Scientist: The target is a cell wall assembly protein from Bacillota.

Target sequence: MSINTYQKAKELISSEGALADFVGGCSEELIRLAERKLNLSFSPIYKNYLRSFGAGNFGSQEVYGIIDKNFVNSSVPDAIWFTLSEREEIDLPDTLLVIYDTGSDELYCLDFNQIEASGEPKVVSFIPGVNIGDQTYEVIADDFGDYLLDLVEREL

Starting binder sequence: SEEELDRLFERLLAEVFALAERDGMDNYQIYREFKRRAKENGASEEESKELLRGLRKELWARARQ

All structures and binding outcomes here are computed predictions, not measurements.

Does Y28->F/Y31->M make the binder better or worse?

Colleague: Far worse, by prediction, so the starting design stays. In binder helix 2, Y28 lies against target W81, S85, E86 and E89 and hydrogen-bonds to E86. Binder Y31 meets target V76 and F82 and hydrogen-bonds to D101. The mutations remove both hydroxyls and one ring, which may explain the loss, but the variant cannot be placed reliably.

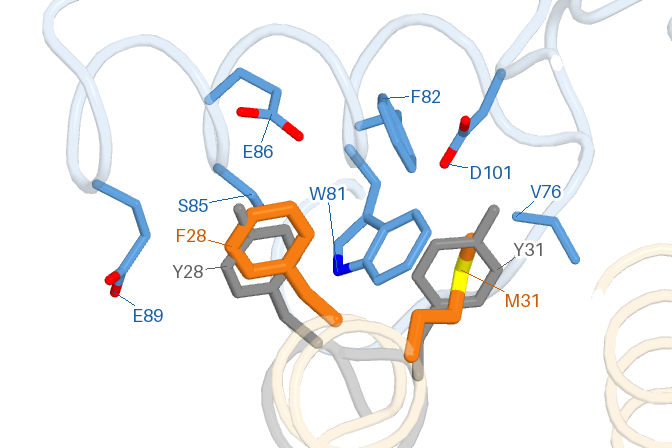
Y28->F/Y31->M near target W81, F82, E86 and D101, with old side chains gray, new ones orange and target residues blue. Here and below, any dashes link polar atoms that lie close in one sampled model; the discussion ignores those that don't recur across predictions.

Scientist: How does Y31->K/R56->G compare with the best design so far?

Colleague: It is predicted to underperform badly and is dropped. The binder gives up the Y31 ring along with R56 in helix 3, which forms a salt bridge with target E62 and touches V76. The new binding arrangement is uncertain, and neither mutation can be blamed alone.

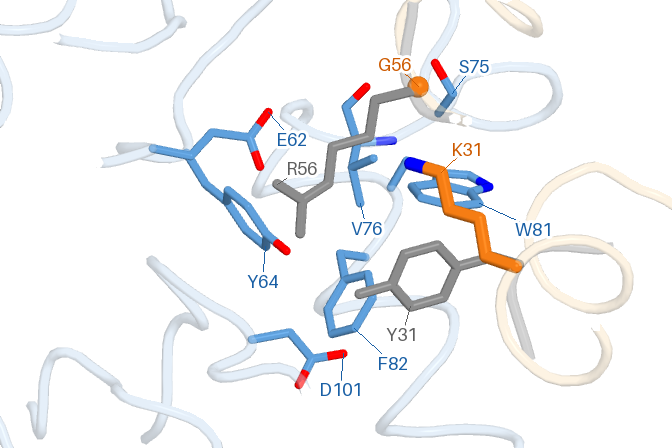
Y31->K/R56->G laid onto the earlier pose, near target E62, V76, F82 and D101.

Scientist: Could K35->R/W60->K boost binding?

Colleague: No, predicted binding stays level, so neither is kept. Binder R35 preserves the salt bridge to target D101 and adds contact with G103, while binder K60 loses tryptophan's contact with target I67. Salt bridges to target E62 and E89 also disappear, suggesting they are dispensable.

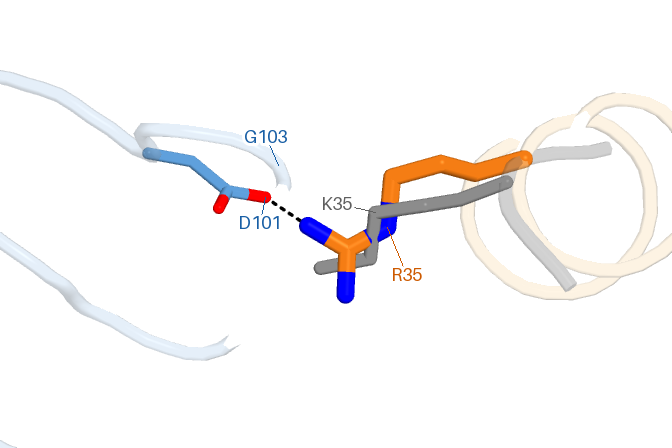
K35->R beside target D101 and G103.

Scientist: What is the binding outcome of K49->M/R53->D?

Colleague: No meaningful shift is predicted, and the pair is set aside. In binder helix 3, K49 rests against target Y100, which methionine only grazes. Binder position 53 makes little contact either way, brushing target N57 and G59 as arginine and S60 as aspartate.

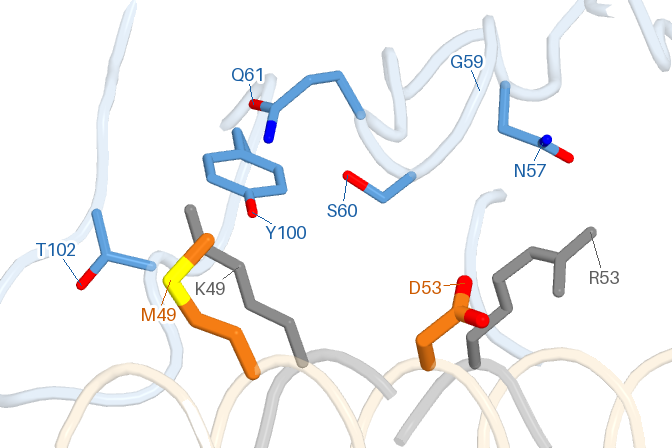
K49->M/R53->D near target N57, G59, S60 and Y100.

Scientist: Is K35->A/R56->P likely to make the binder stickier?

Colleague: No, binding is expected to be unchanged, so the starting design stands. Alanine loses the salt bridge to target D101, but binder R32 switches from target E89 to E86 and D101, perhaps compensating. Proline, though usually awkward in a helix, still touches target V76 while giving up the E62 bridge.

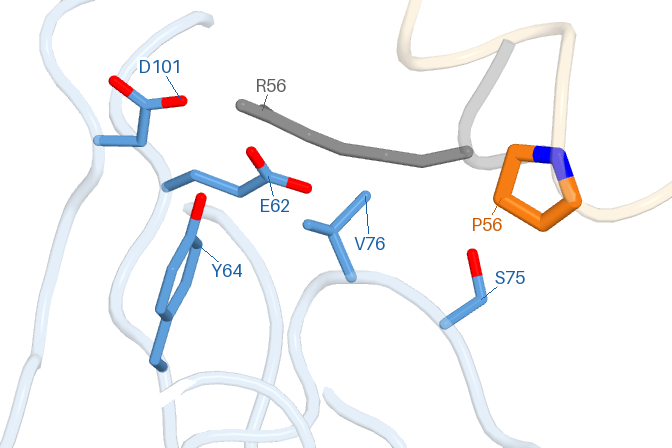
R56->P near target E62 and V76.

Scientist: Is L52->K/L59->F favorable for binding?

Colleague: It is predicted to be neutral and is not adopted. Binder L52 has no stable contact, whereas lysine hydrogen-bonds to the target D101 backbone. Binder F59 sits against target S75 as leucine does. An extra hydrogen bond need not help, since it can replace one with water.

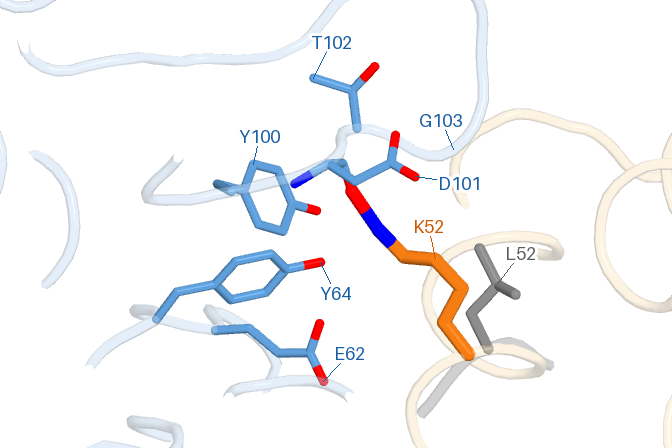
L52->K near target Y100, D101 and T102.

Scientist: Does Y31->H/R32->N give a better or worse binder?

Colleague: A worse one is predicted, so it is discarded. Histidine offers a smaller, more polar ring to target V76 and F82, and asparagine cannot reproduce arginine's salt bridge with target E89. Poorer packing is plausible, but there is no dependable structure to show it.

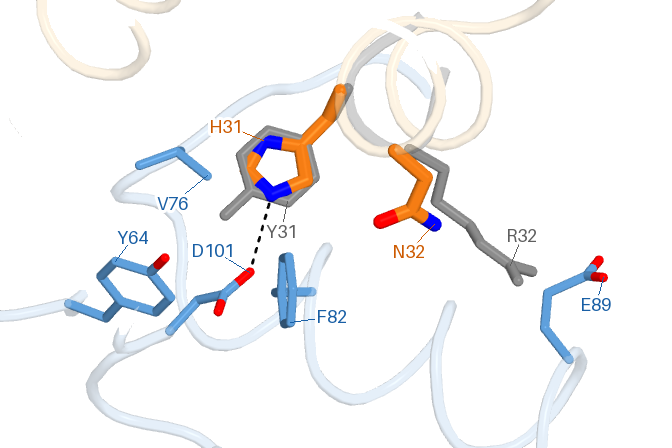
Y31->H/R32->N near target V76, F82, E89 and D101.

Scientist: How does S48->Y/R56->L fare against the best design so far?

Colleague: It is expected to underperform and is left behind. Binder S48 just reaches target G103, so tyrosine may be too bulky there. Leucine cannot pair with target E62, although earlier designs tolerate losing that bridge. The variant's placement is too uncertain to settle the cause.

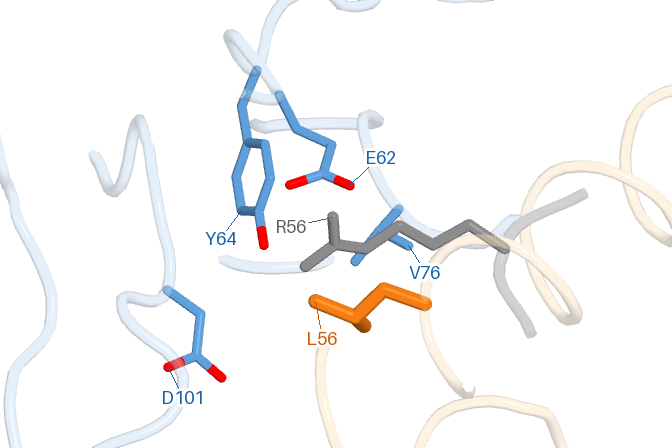
R56->L near target E62, Y64 and V76.

Scientist: Could Y28->A/Y31->K strengthen binding?

Colleague: No, predicted binding falls sharply, and the starting design remains. Alanine removes the ring lying along the target helix from W81 to E89, and lysine puts a charge where the other ring meets target V76 and F82. No convincing complex emerges, consistent with these tyrosines acting as anchors.

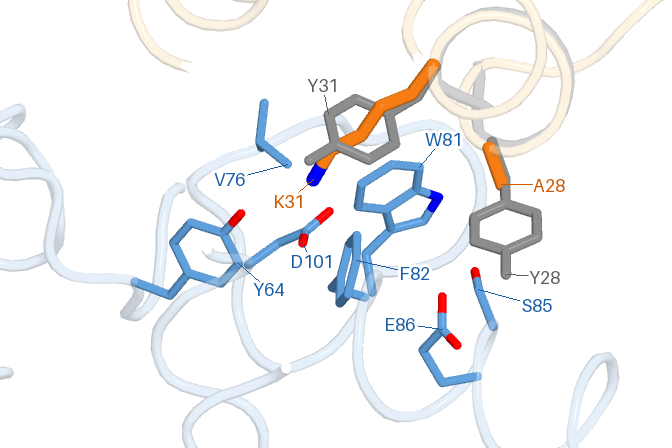
Y28->A/Y31->K laid onto the earlier pose, near target V76, W81, F82 and E86.

Scientist: What does E45->A/R56->Q do to binding?

Colleague: It brings a predicted improvement and becomes the best design so far. Binder E45 only skims target T102 and S104, while alanine settles against S104. Binder Q56 loses the bridge to target E62 but keeps V76 and adds P77. Binder K49 also gains contact with target T102. Removing a negative charge near this acidic target loop may help, though the two effects cannot be separated.

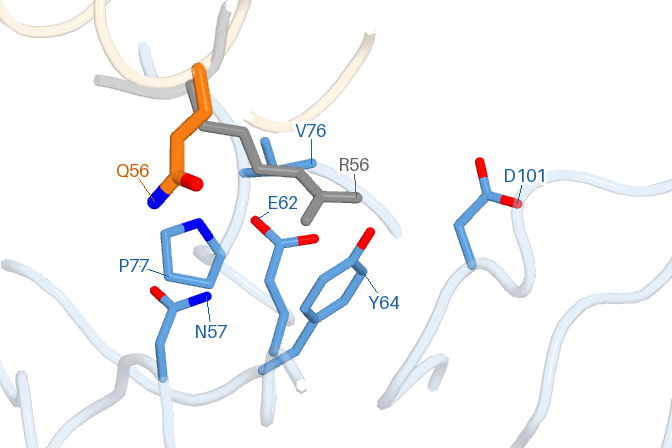
R56->Q near target E62, V76 and P77.

Scientist: Would A45->V/R53->Y make that design stickier?

Colleague: No, modelled binding is about the same, so neither carries forward. Valine touches target S104 as alanine does. Binder R53, which now hydrogen-bonds to the target S60 backbone, gives way to a tyrosine against target N57. Binder K57 gains a salt bridge to target D21, but binder K49 loses its hydrogen bond to target Y100, so the changes may cancel.

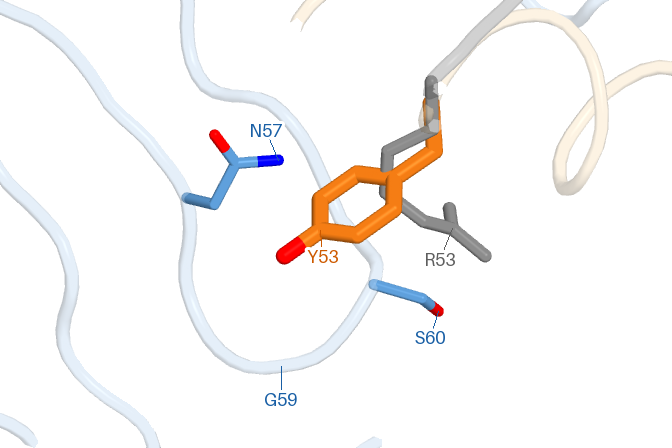
R53->Y beside target N57, G59 and S60.

Scientist: Is Y31->W/K49->I a favorable change?

Colleague: It is neutral in the prediction and is not kept. Tryptophan preserves the contacts with target V76 and F82 and the hydrogen bond to D101, suggesting that a large aromatic hydrogen-bond donor suits this site. Isoleucine loses lysine's bond to target Y100, while binder N27 and L52 gain packing.

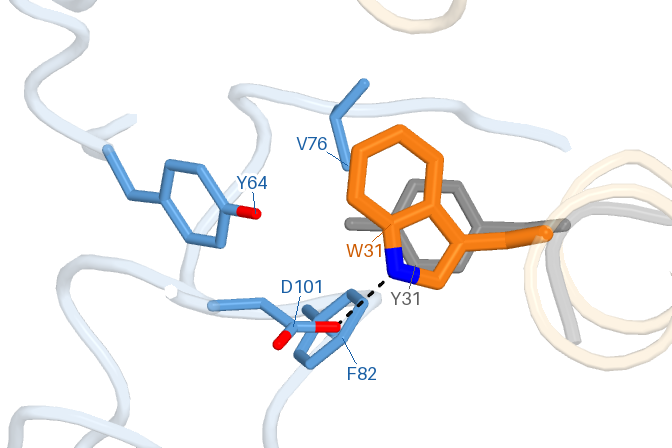
Y31->W among target Y64, V76, F82 and D101.

Scientist: Is the binder better or worse with K49->R/R53->M?

Colleague: Better, as predicted here, and both carry forward. Binder R49 keeps lysine's contacts with target Y100 and T102, adds packing against Y100 and hydrogen-bonds to the S60 backbone. Binder M53 surrenders that position's bond to target S60 but lies across N57, S60 and E62. The two may work together, one taking over the hydrogen bond as the other broadens the packing.

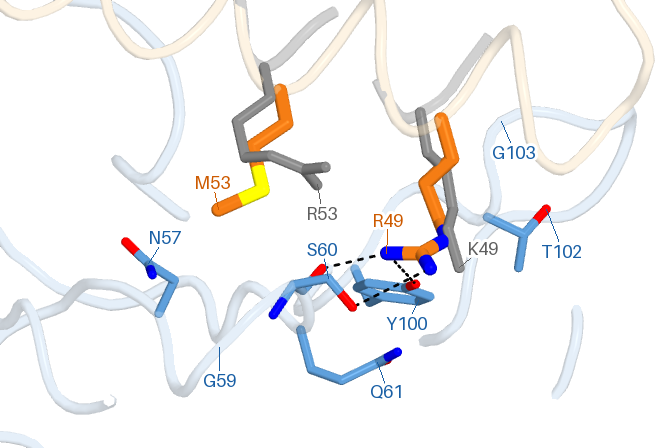
K49->R/R53->M near target N57, S60, Y100 and T102.

Scientist: How does K39->R/S48->V compare with the best design so far?

Colleague: It is predicted to outperform it and takes its place. In binder helix 2, K39 hardly reaches target S104. Arginine rests against it, hydrogen-bonds to the target G103 and S104 backbone and forms a salt bridge with D105. Binder V48 retains serine's contact with target G103, which binder A45 now touches too. Arginine's several donors seem suited to this loop, though valine may also contribute.

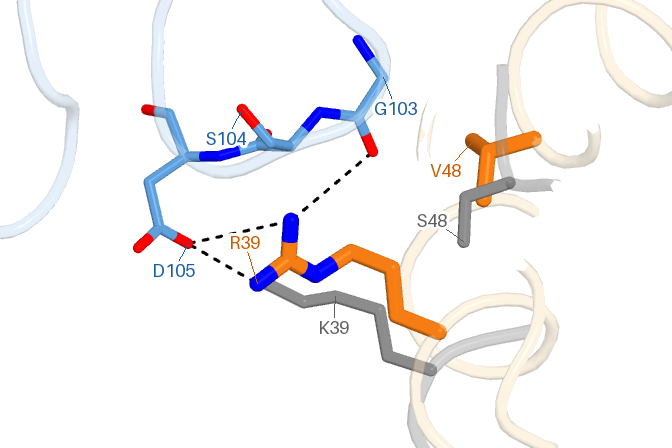
K39->R/S48->V beside target G103, S104 and D105.

Scientist: Could Y28->F/Y31->L boost binding?

Colleague: No, it is expected to reduce binding and is dropped. Binder F28 keeps its packing along the target helix but cannot hydrogen-bond to target E86. Binder L31 touches target W81 and F82 but loses V76 and the bond to D101. Hydrophobic contact alone appears insufficient for this pair.

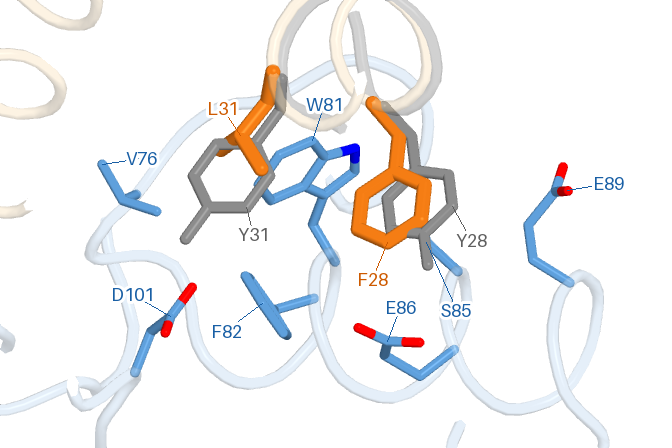
Y28->F/Y31->L near target V76, W81, F82, E86 and D101.

Scientist: What is the outcome of R32->V/R39->Y?

Colleague: A large reduction in predicted binding, so neither stays. Binder R32 now only brushes target E89 and I90, and valine makes no lasting contact. Binder Y39 still bonds to the target G103 and S104 backbone but loses the D105 salt bridge and S104 packing. Binder K35 and A45 also lose contacts there, suggesting a loosened hold on the loop.

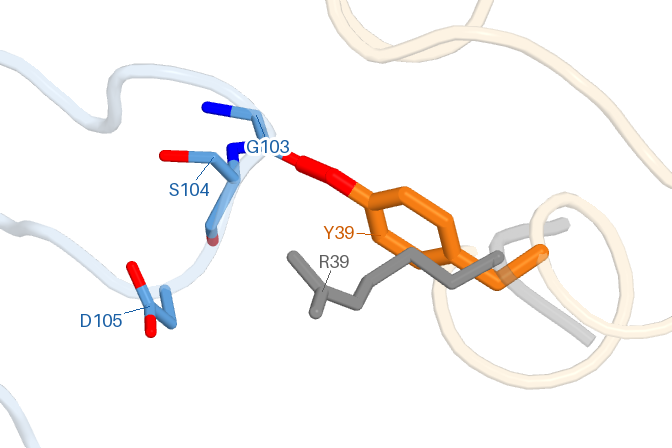
R39->Y beside target G103, S104 and D105.

Scientist: Is D26->S/V48->R likely to make the binder stickier?

Colleague: No, it is modelled as far less sticky and is discarded. In a binder loop, serine loses aspartate's faint contact with target N73. Binder R48 adds a hydrogen bond to the target G103 backbone, but binder K35 and R39 each lose a backbone bond to that loop. The long side chain may be displacing its neighbors.

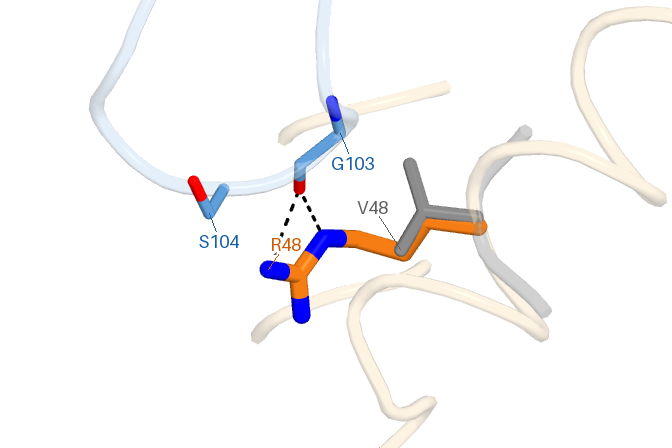
V48->R beside target G103 and S104.

Scientist: Is L59->I favorable for binding?

Colleague: Yes, the prediction is favorable, and it is kept. Both side chains in binder helix 3 merely graze target S75, so direct contact does not explain the gain. However, binder Q56 gains a hydrogen bond to target E62, and binder W60 meets target S75 and bonds to the V76 backbone. The branched isoleucine may adjust how the helix sits, although binder R39 loses its bond to target S104.

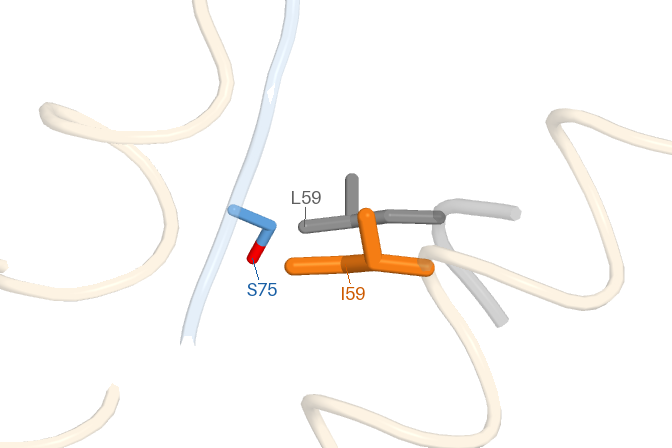
L59->I beside target S75.

Scientist: Does E50->R/Q56->G make a better or worse binder?

Colleague: A better one is predicted, and both are kept. Binder E50 has no stable contact, whereas arginine reaches target S60. Glycine gives up the bond to target E62 and most contact with V76. Meanwhile, binder Y31 bonds to target Y64, binder K57 pairs with target D21, and binder R49 moves a backbone bond from target T102 to S60. A closer fit or the charge reversal near an acidic target could be responsible.

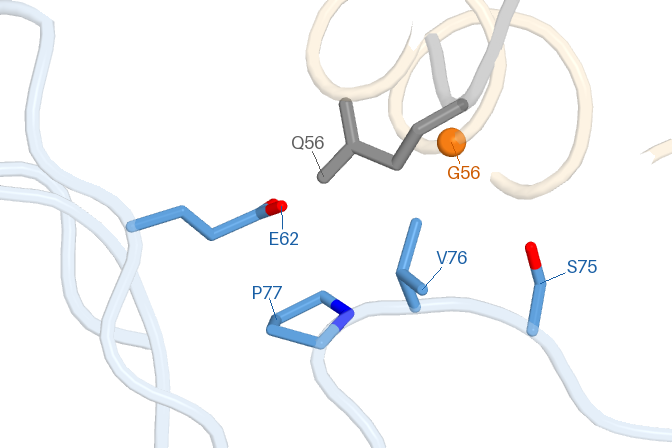
Q56->G near target E62, S75, V76 and P77.

Scientist: Which design is best overall?

Colleague: That last one, carrying K39->R/E45->A/S48->V/K49->R/E50->R/R53->M/R56->G/L59->I. It is predicted to bind far better than the start, with a confidently modelled interface.

Final binder sequence: SEEELDRLFERLLAEVFALAERDGMDNYQIYREFKRRARENGASAEEVRRLLMGLGKEIWARARQ

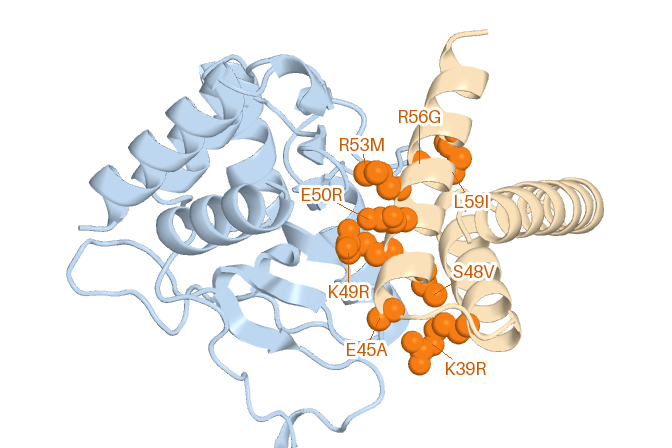
The whole final complex, with the target pale blue, the binder pale orange and side chains that differ from the start as orange spheres.

Scientist: What does this target want from a binder?

Colleague: The predictions favor large aromatic hydrogen-bond donors on binder helix 2. Tyrosine at 28 lies along the target helix and bonds to its E86, while tyrosine or tryptophan at 31 covers target V76 and F82 and bonds to D101. They also favor positive side chains at binder 35 and 39, pairing with target D101 and D105 and holding the backbone between them.

On binder helix 3, the preferred combination has compact residues at 45 and 48 against target S104 and G103, arginines at 49 and 50 around target Y100 and S60, and methionine at 53 across target N57, S60 and E62. Binder 56 needs no salt bridge and can be glycine. Binder K57 pairs with target D21, and isoleucine at 59 appears to help binder W60 engage target S75 and V76.

The predictions argue against replacing the aromatic anchors with smaller or charged residues, removing both their hydroxyls, putting bulk at binder 48 or losing the charge at binder 39. Most of these preferences come from paired mutations, so the role of each single residue remains an inference.